# Mutating a nanobody against a Phyllobacterium carrier domain

The target is a carrier domain-containing protein from Phyllobacterium, possibly a single domain of a larger chain, and the binder is a nanobody (VHH). All structures and binding changes here come from a computational model, not from measurement.

Target sequence: MNRQQVREKIIEAYQEVISTSKSLAKVDLTDDTKLFESGLDSLGFAILFAKLHDDLGWDPFSLTEAPFEPETFGDFVAFYADNQP

Starting nanobody: QVQLQESGGGLVQAGGSLRLSCTVSGRTSDVFALGWFRQAAGKGREFVAAMDIVNGRTYHTDSVKGRFTISKDSAKNTMYLQMNSLKPEDTAVYYCAHIDRPFVNLRSPGNFNWGQGTQVTVSS

A model of the two together, with the target as the first chain:
Amino acid sequence: MNRQQVREKIIEAYQEVISTSKSLAKVDLTDDTKLFESGLDSLGFAILFAKLHDDLGWDPFSLTEAPFEPETFGDFVAFYADNQP
Amino acid sequence: QVQLQESGGGLVQAGGSLRLSCTVSGRTSDVFALGWFRQAAGKGREFVAAMDIVNGRTYHTDSVKGRFTISKDSAKNTMYLQMNSLKPEDTAVYYCAHIDRPFVNLRSPGNFNWGQGTQVTVSS
């Protein structure tokens, strides 16, 4: 998948996860959006990772030993796009 | 190390109810959240519901909202999934999962504190 296709899949999954709880606050994601300001909490991120694995059939966490410490949504997209099977 | 054991599955008619249990043992102080996932035959494992153990917030996928309720009994170290108004589409193996950090892969078998699963079958 190219980066834009990965980005679109992440946004779709994000919107589904935001809908799982009224305690989560949807925001418009840009590459500069800080993940801690994305409206997701720690459990919301765990659900997002599980959802993305199901939707994509893979995840980058099992494909690389590189540290995953993204600060922004752009970093998150890049991590997925750069660590595909 | 945290151990998880699911129970309460079975055969039920459409419109019926079941309550699943997930009993947690081992180092329970490390538990941040617990979740329910399900896997229908020939499909991937999908998110159903989860609870943050610390703040009590609950999360439900759209297809189960209003029908399934997640709860806990802290004295028994047990999480419950009350499933009402069951549909044939709810037929699956249901798994309890330990969620300790946002970057833990909840689908990885064997290494991520999944239970053995409990079969739920909803007949039409």

Numbering runs sequentially along each chain and follows no antibody scheme.

The starting design sits across the target helix that carries S42, L43, A46 and I47. Binder F32 and A33 in CDR1, A50 and Y59 in CDR2, and I99 in CDR3 surround target L43. Beside it, target D41 forms a salt bridge with binder R57 and a hydrogen bond with Y59. Framework residues H60, D62 and K65 hydrogen-bond to target S19 and T20, while CDR3 residues P102 and F103 reach target F45, F49 and F68.

Each variant is compared with the parent sequence, meaning the best design so far.

## 1. F32→Q/A50→I/D52→Q/T58→Y

This variant is predicted to weaken binding. In the parent sequence, binder F32 (CDR1) covers target S42 and L43, and binder A50 (CDR2) meets L43. Also in CDR2, D52 grazes target L43, and T58 grazes T20 and S21. The variant cannot be placed reliably, so its contacts are unknown. Losing an aromatic ring or crowding L43 could be responsible.

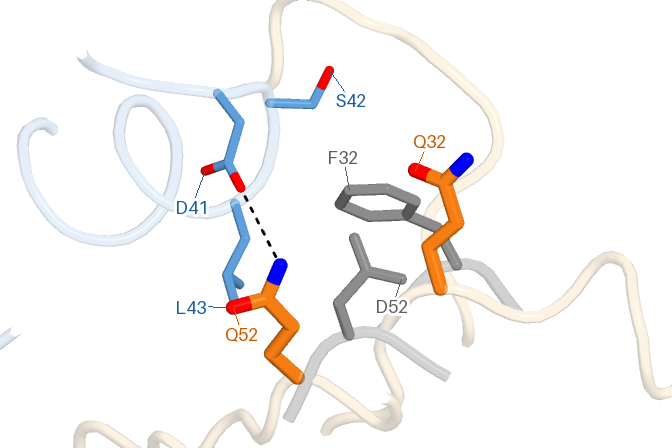
Binder F32→Q and D52→Q near target D41, S42 and L43, with old side chains gray, new ones orange and target residues blue. These views use one predicted model apiece and draw its polar contacts as dashes; the description keeps to bonds found in a majority of the models.

## 2. F32→W/Y59→K

The pair is predicted to be deleterious. Binder Y59 in CDR2 lies among target T20, S21, L24, L43 and I47 and hydrogen-bonds to D41. Lysine could pair with that aspartate, but lacks a broad ring for the nonpolar neighbors. Tryptophan also adds bulk where F32 meets target S42 and L43. With no dependable pose, neither explanation can be checked.

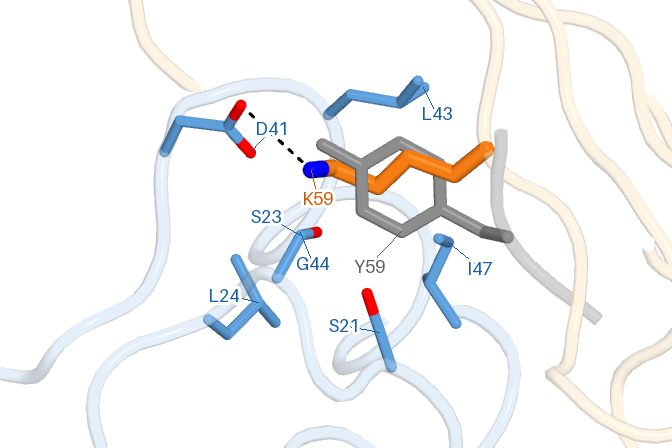
Binder Y59→K amid target S21, S23, L24, D41, L43, G44 and I47.

## 3. R57→Y

Tyrosine at this CDR2 position is predicted to weaken binding. Binder R57 rests against target S23 and forms the salt bridge with D41, which an uncharged tyrosine cannot reproduce. The variant's placement is uncertain, but this single mutation suggests that the positive charge matters.

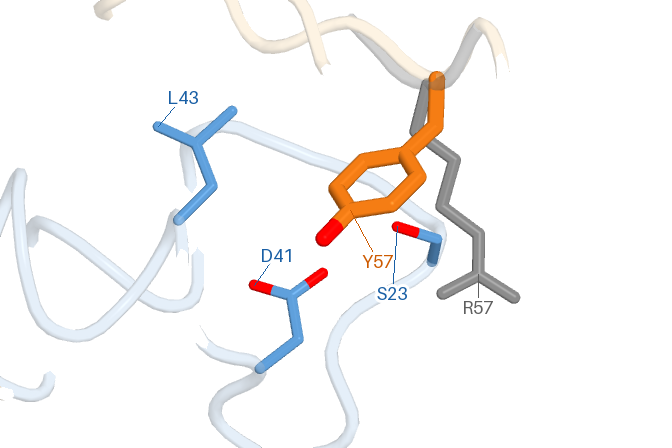
Binder R57→Y near target S23, D41 and L43, with the variant overlaid on the earlier pose.

## 4. M51→W

This mutation is predicted to be strongly deleterious. Binder M51 in CDR2 only brushes target L43, and the variant yields no trustworthy pose. So slight a contact does not explain the loss. This position usually points into a nanobody's core, so a bulky indole might distort CDR2.

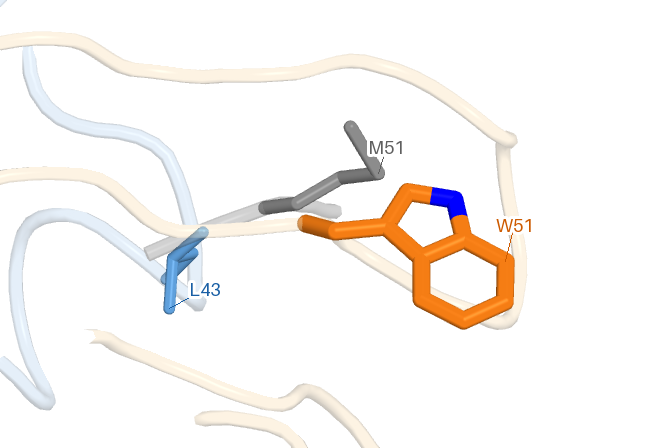
Binder M51→W beside target L43.

## 5. A33→G/V104→G

The two glycines are predicted to be beneficial. Without its methyl group, CDR1 position 33 loses most of its contact with target L43. In CDR3, V104 has no consistent partner, whereas G104 lightly touches target P67 and F68. Elsewhere, binder P109 gains target H53 and D59, binder Y59 settles against D41, and binder A50 loosens from L43.

Glycine's backbone freedom may let CDR3 lie differently, though this variant cannot separate the mutations. It becomes the parent sequence.

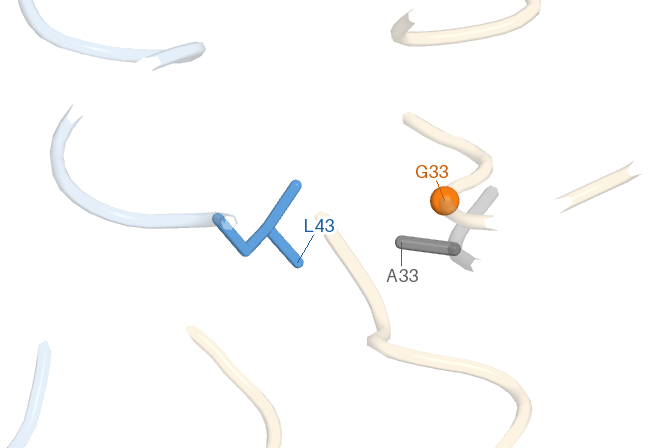
Binder A33→G beside target L43.

## 6. A50→L/S108→Y

Binding is predicted to weaken sharply. Binder A50 sits at the edge of contact with target L43 and I47, while CDR3 residue S108 hydrogen-bonds to target D59 and lies against S62. Both replacements are much larger, and tyrosine puts its hydroxyl far from serine's. Crowding or a lost hydrogen bond is plausible, but there is no reliable pose to inspect.

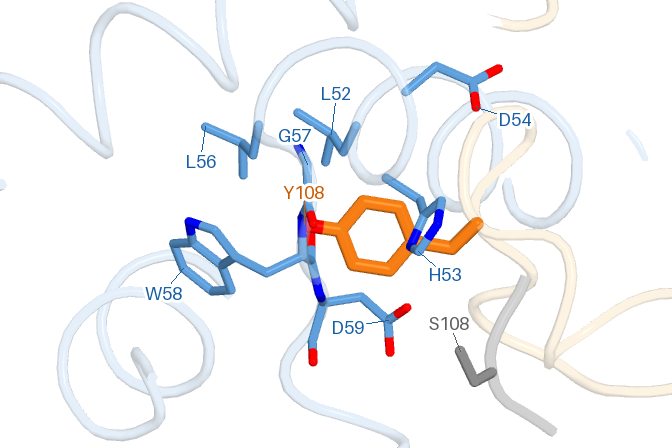
Binder S108→Y near target H53, D54, W58 and D59, with the variant overlaid on the earlier pose.

## 7. F112→W

Tryptophan at the end of CDR3 is predicted to strengthen binding. Binder F112 only skims target A46 and A50. W112 presses against target L43 and A46 and hydrogen-bonds to the A46 backbone. The indole likely suits this spot because it combines a wider nonpolar face with an NH donor.

Binder R107 also gains a hydrogen bond to the target E65 backbone, while binder I99 releases L43 and P102 releases S42 and F45. W112 is carried forward.

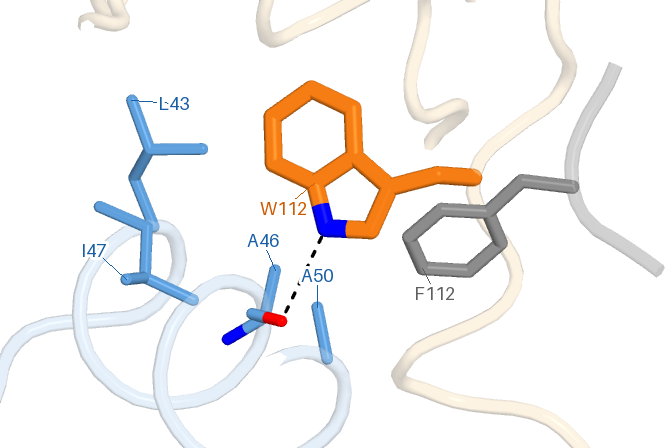
Binder F112→W near target L43, A46, I47 and A50.

## 8. F32→H/R107→Y

Together these are predicted to be neutral. H32 keeps only faint contact with target S42 and L43. In CDR3, Y107 gives up arginine's hydrogen bond to the target E65 backbone and its contact with P67, and lies against target F49 instead. The new aromatic contact may offset the losses. The parent sequence is unchanged.

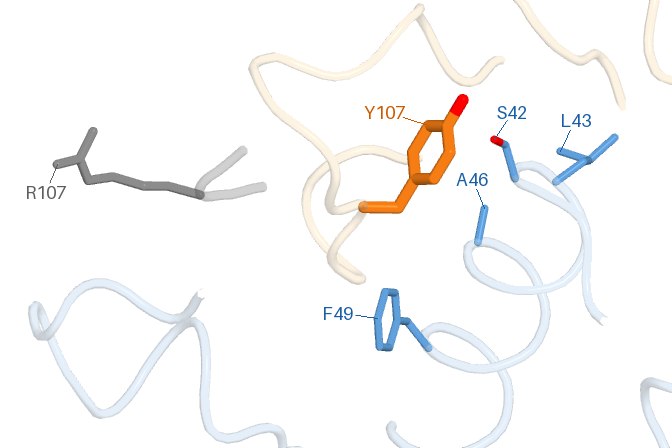
Binder R107→Y near target S42, L43, A46 and F49, with the old binder overlaid on the new pose.

## 9. G33→A

Restoring alanine is predicted to leave binding about the same. Its methyl group recovers the contact with target L43, apparently to little effect. This hints that V104→G drove the gain in variant 5, although the background now includes W112. The parent sequence keeps G33.

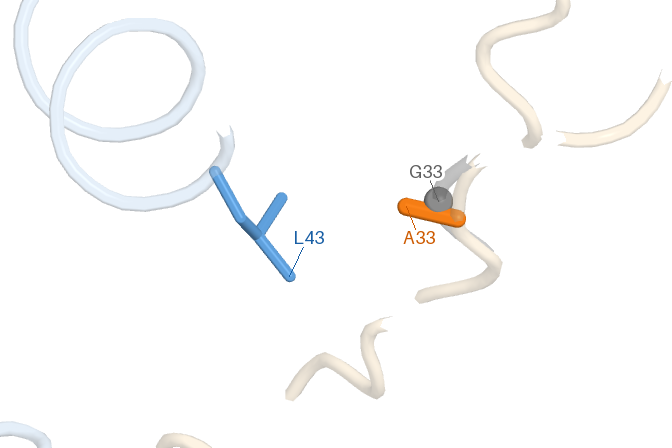
Binder G33→A beside target L43.

## 10. L106→F

This CDR3 mutation is predicted to be neutral. Binder L106 grazes target F68, whereas F106 lies against target P67 and E69. These loop residues are at the rim of the site, where extra contact may be worth little. The mutation is not kept.

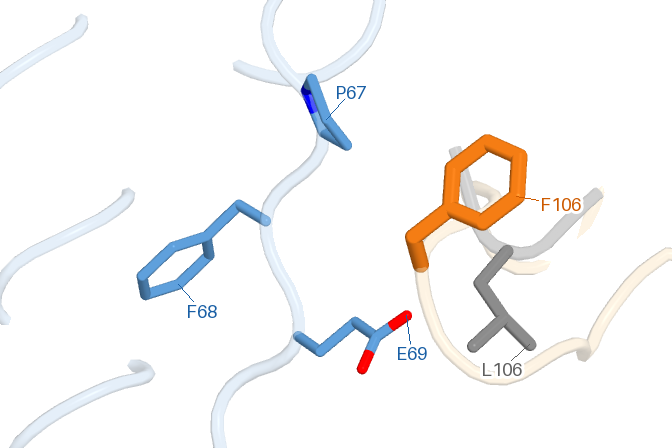
Binder L106→F near target P67, F68 and E69.

## 11. G33→A/I99→V/F103→L/L106→S

This combination is predicted to strengthen binding. Binder F103 has no stable partner in the parent sequence, but L103 reaches target S42 and F49. The shorter V99 keeps isoleucine's contact with target A46, and S106 trades a faint touch on F68 for one on F61. Binder A33 and A50 both close on target L43, while binder P109 leaves F61.

G33→A is neutral alone, so the gain probably involves the smaller CDR3 side chains, which may let the loop fit more closely. None of them can be credited individually. All four mutations enter the parent sequence.

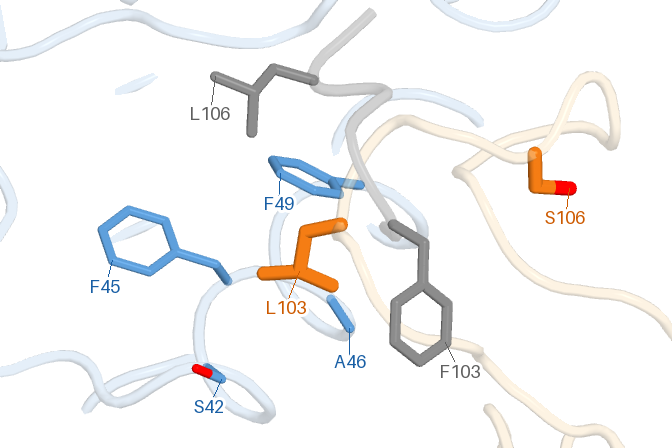
Binder F103→L and L106→S, with target S42, F45, A46 and F49 drawn and the old binder overlaid on the new pose.

## 12. V99→L

Leucine here is predicted to be deleterious. Both side chains meet target A46, and binder P109 even gains F49, so the contacts do not explain the result. Valine and isoleucine branch next to the backbone and leucine does not, which might matter at the base of CDR3.

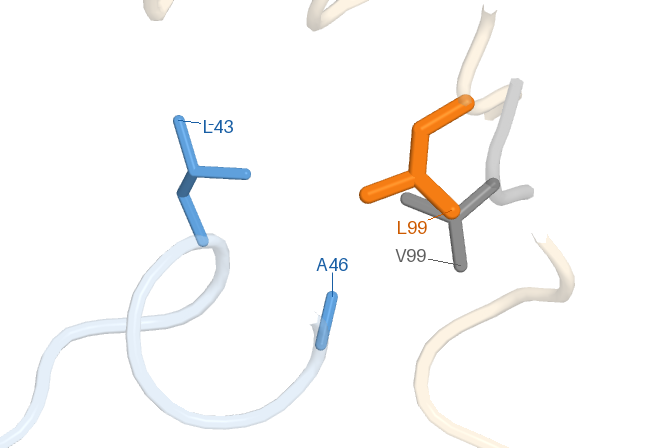
Binder V99→L near target L43 and A46.

## 13. Y59→I/R107→F

These mutations are predicted to weaken binding greatly. I59 keeps target L43 and I47 but loses S21, L24 and the hydrogen bond to D41. Binder R107, which now hydrogen-bonds to the backbone of target F61 and T64 and rests on E65, gives way to a ring that only brushes F49 and F68.

The pose shifts: binder A33 and A50 leave target L43, and T58 loses its backbone hydrogen bond to S21. New contacts from binder K65 to target T20 and from P109 to F49 evidently do not compensate.

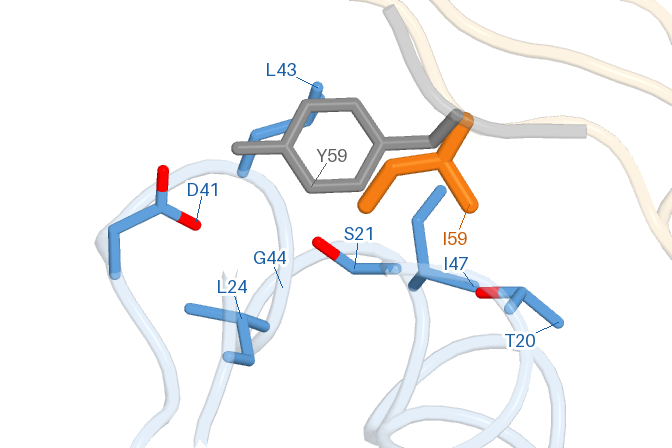
Binder Y59→I amid target T20, S21, L24, D41, L43, G44 and I47.

## 14. F32→L/T58→N

The model predicts this pair to be deleterious. L32 still meets target S42 and L43, N58 keeps the backbone hydrogen bond to S21, and binder P109 gains target F49 and F61. The contacts offer no clear cause, though leucine may cover the helix less well than a flat ring.

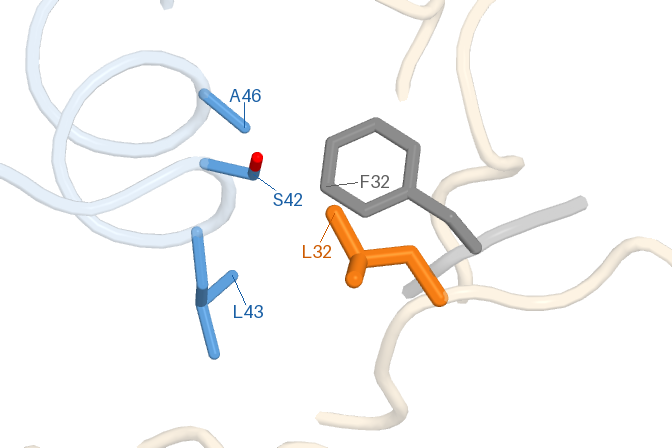
Binder F32→L near target S42, L43 and A46.

## 15. D52→L/Y59→L

The two leucines are predicted to be highly deleterious. Position 52 stays marginal to target L43. Like isoleucine, L59 holds target L43 and I47 but loses S21, L24 and D41. The binder shifts again, pulling F32 and A33 off target L43 and breaking the T58 bond to S21. The repeated pattern points to the loss of tyrosine, although position 59 never changes alone.

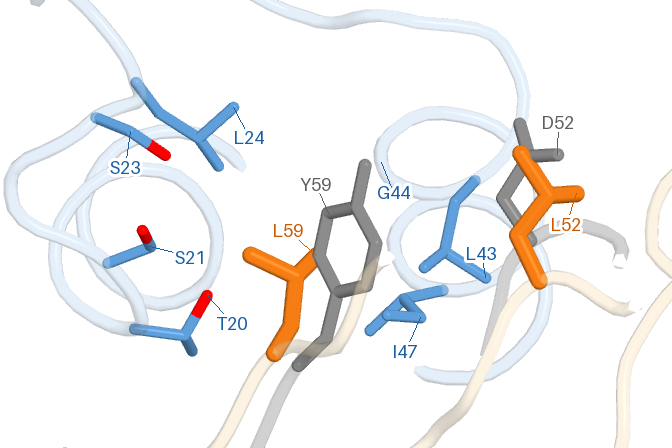
Binder Y59→L and D52→L, with target T20, S21, S23, L24, L43, G44 and I47 drawn.

## 16. A50→L/V99→A/R107→T/S108→V

This variant is predicted to weaken binding severely. Leucine adds bulk where binder A50 meets target L43, and alanine offers target A46 less surface than V99. Threonine is probably too short for R107's hydrogen bonds to target F61 and T64, while S108 has no steady contact to lose. No credible pose emerges, so these readings are tentative.

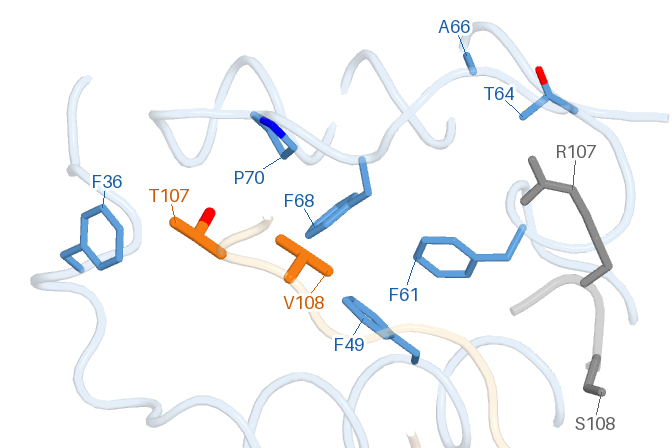
Binder R107→T and S108→V, with target F49, F61, T64 and F68 among the residues drawn and the variant overlaid on the earlier pose.

## The best design

Variant 11 is the best overall, with a confidently modelled interface and much stronger predicted binding than the start. Position 33 is alanine again, so all remaining differences lie in CDR3: I99→V/F103→L/V104→G/L106→S/F112→W.

Final nanobody: QVQLQESGGGLVQAGGSLRLSCTVSGRTSDVFALGWFRQAAGKGREFVAAMDIVNGRTYHTDSVKGRFTISKDSAKNTMYLQMNSLKPEDTAVYYCAHVDRPLGNSRSPGNWNWGQGTQVTVSS

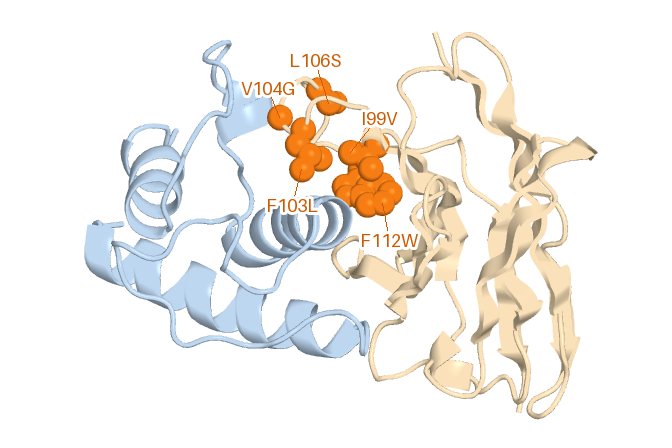
The final complex, with the target pale blue, the binder pale orange and side chains that differ from the start as orange spheres.

## What this target wants

The predictions favor a nonpolar enclosure around target L43 and A46, built from binder F32, A50, Y59, V99 and W112. Tryptophan at 112 has the clearest support, adding both surface and a hydrogen bond to the target backbone. Position 99 favors valine over leucine, and 33 accepts alanine or glycine.

At target D41, they favor a positive charge at binder 57 and tyrosine at 59, whose ring and hydroxyl serve the nonpolar and polar neighbors together. Binder T58, H60 and K65 hold target S19 to S21 through hydrogen bonds involving backbone atoms.

In CDR3, the favored combination has leucine at 103 facing target F49, with small residues at 104 and 106. R107 reaches the backbone of target F61 and T64, though tyrosine is tolerated in one pairing.

The predictions argue against tryptophan at binder 51 and tyrosine at 57. Larger residues at 50 and replacements of Y59 also fare poorly every time, though always alongside other mutations. Extra contact at the rim, as with F106, brings no predicted gain by itself.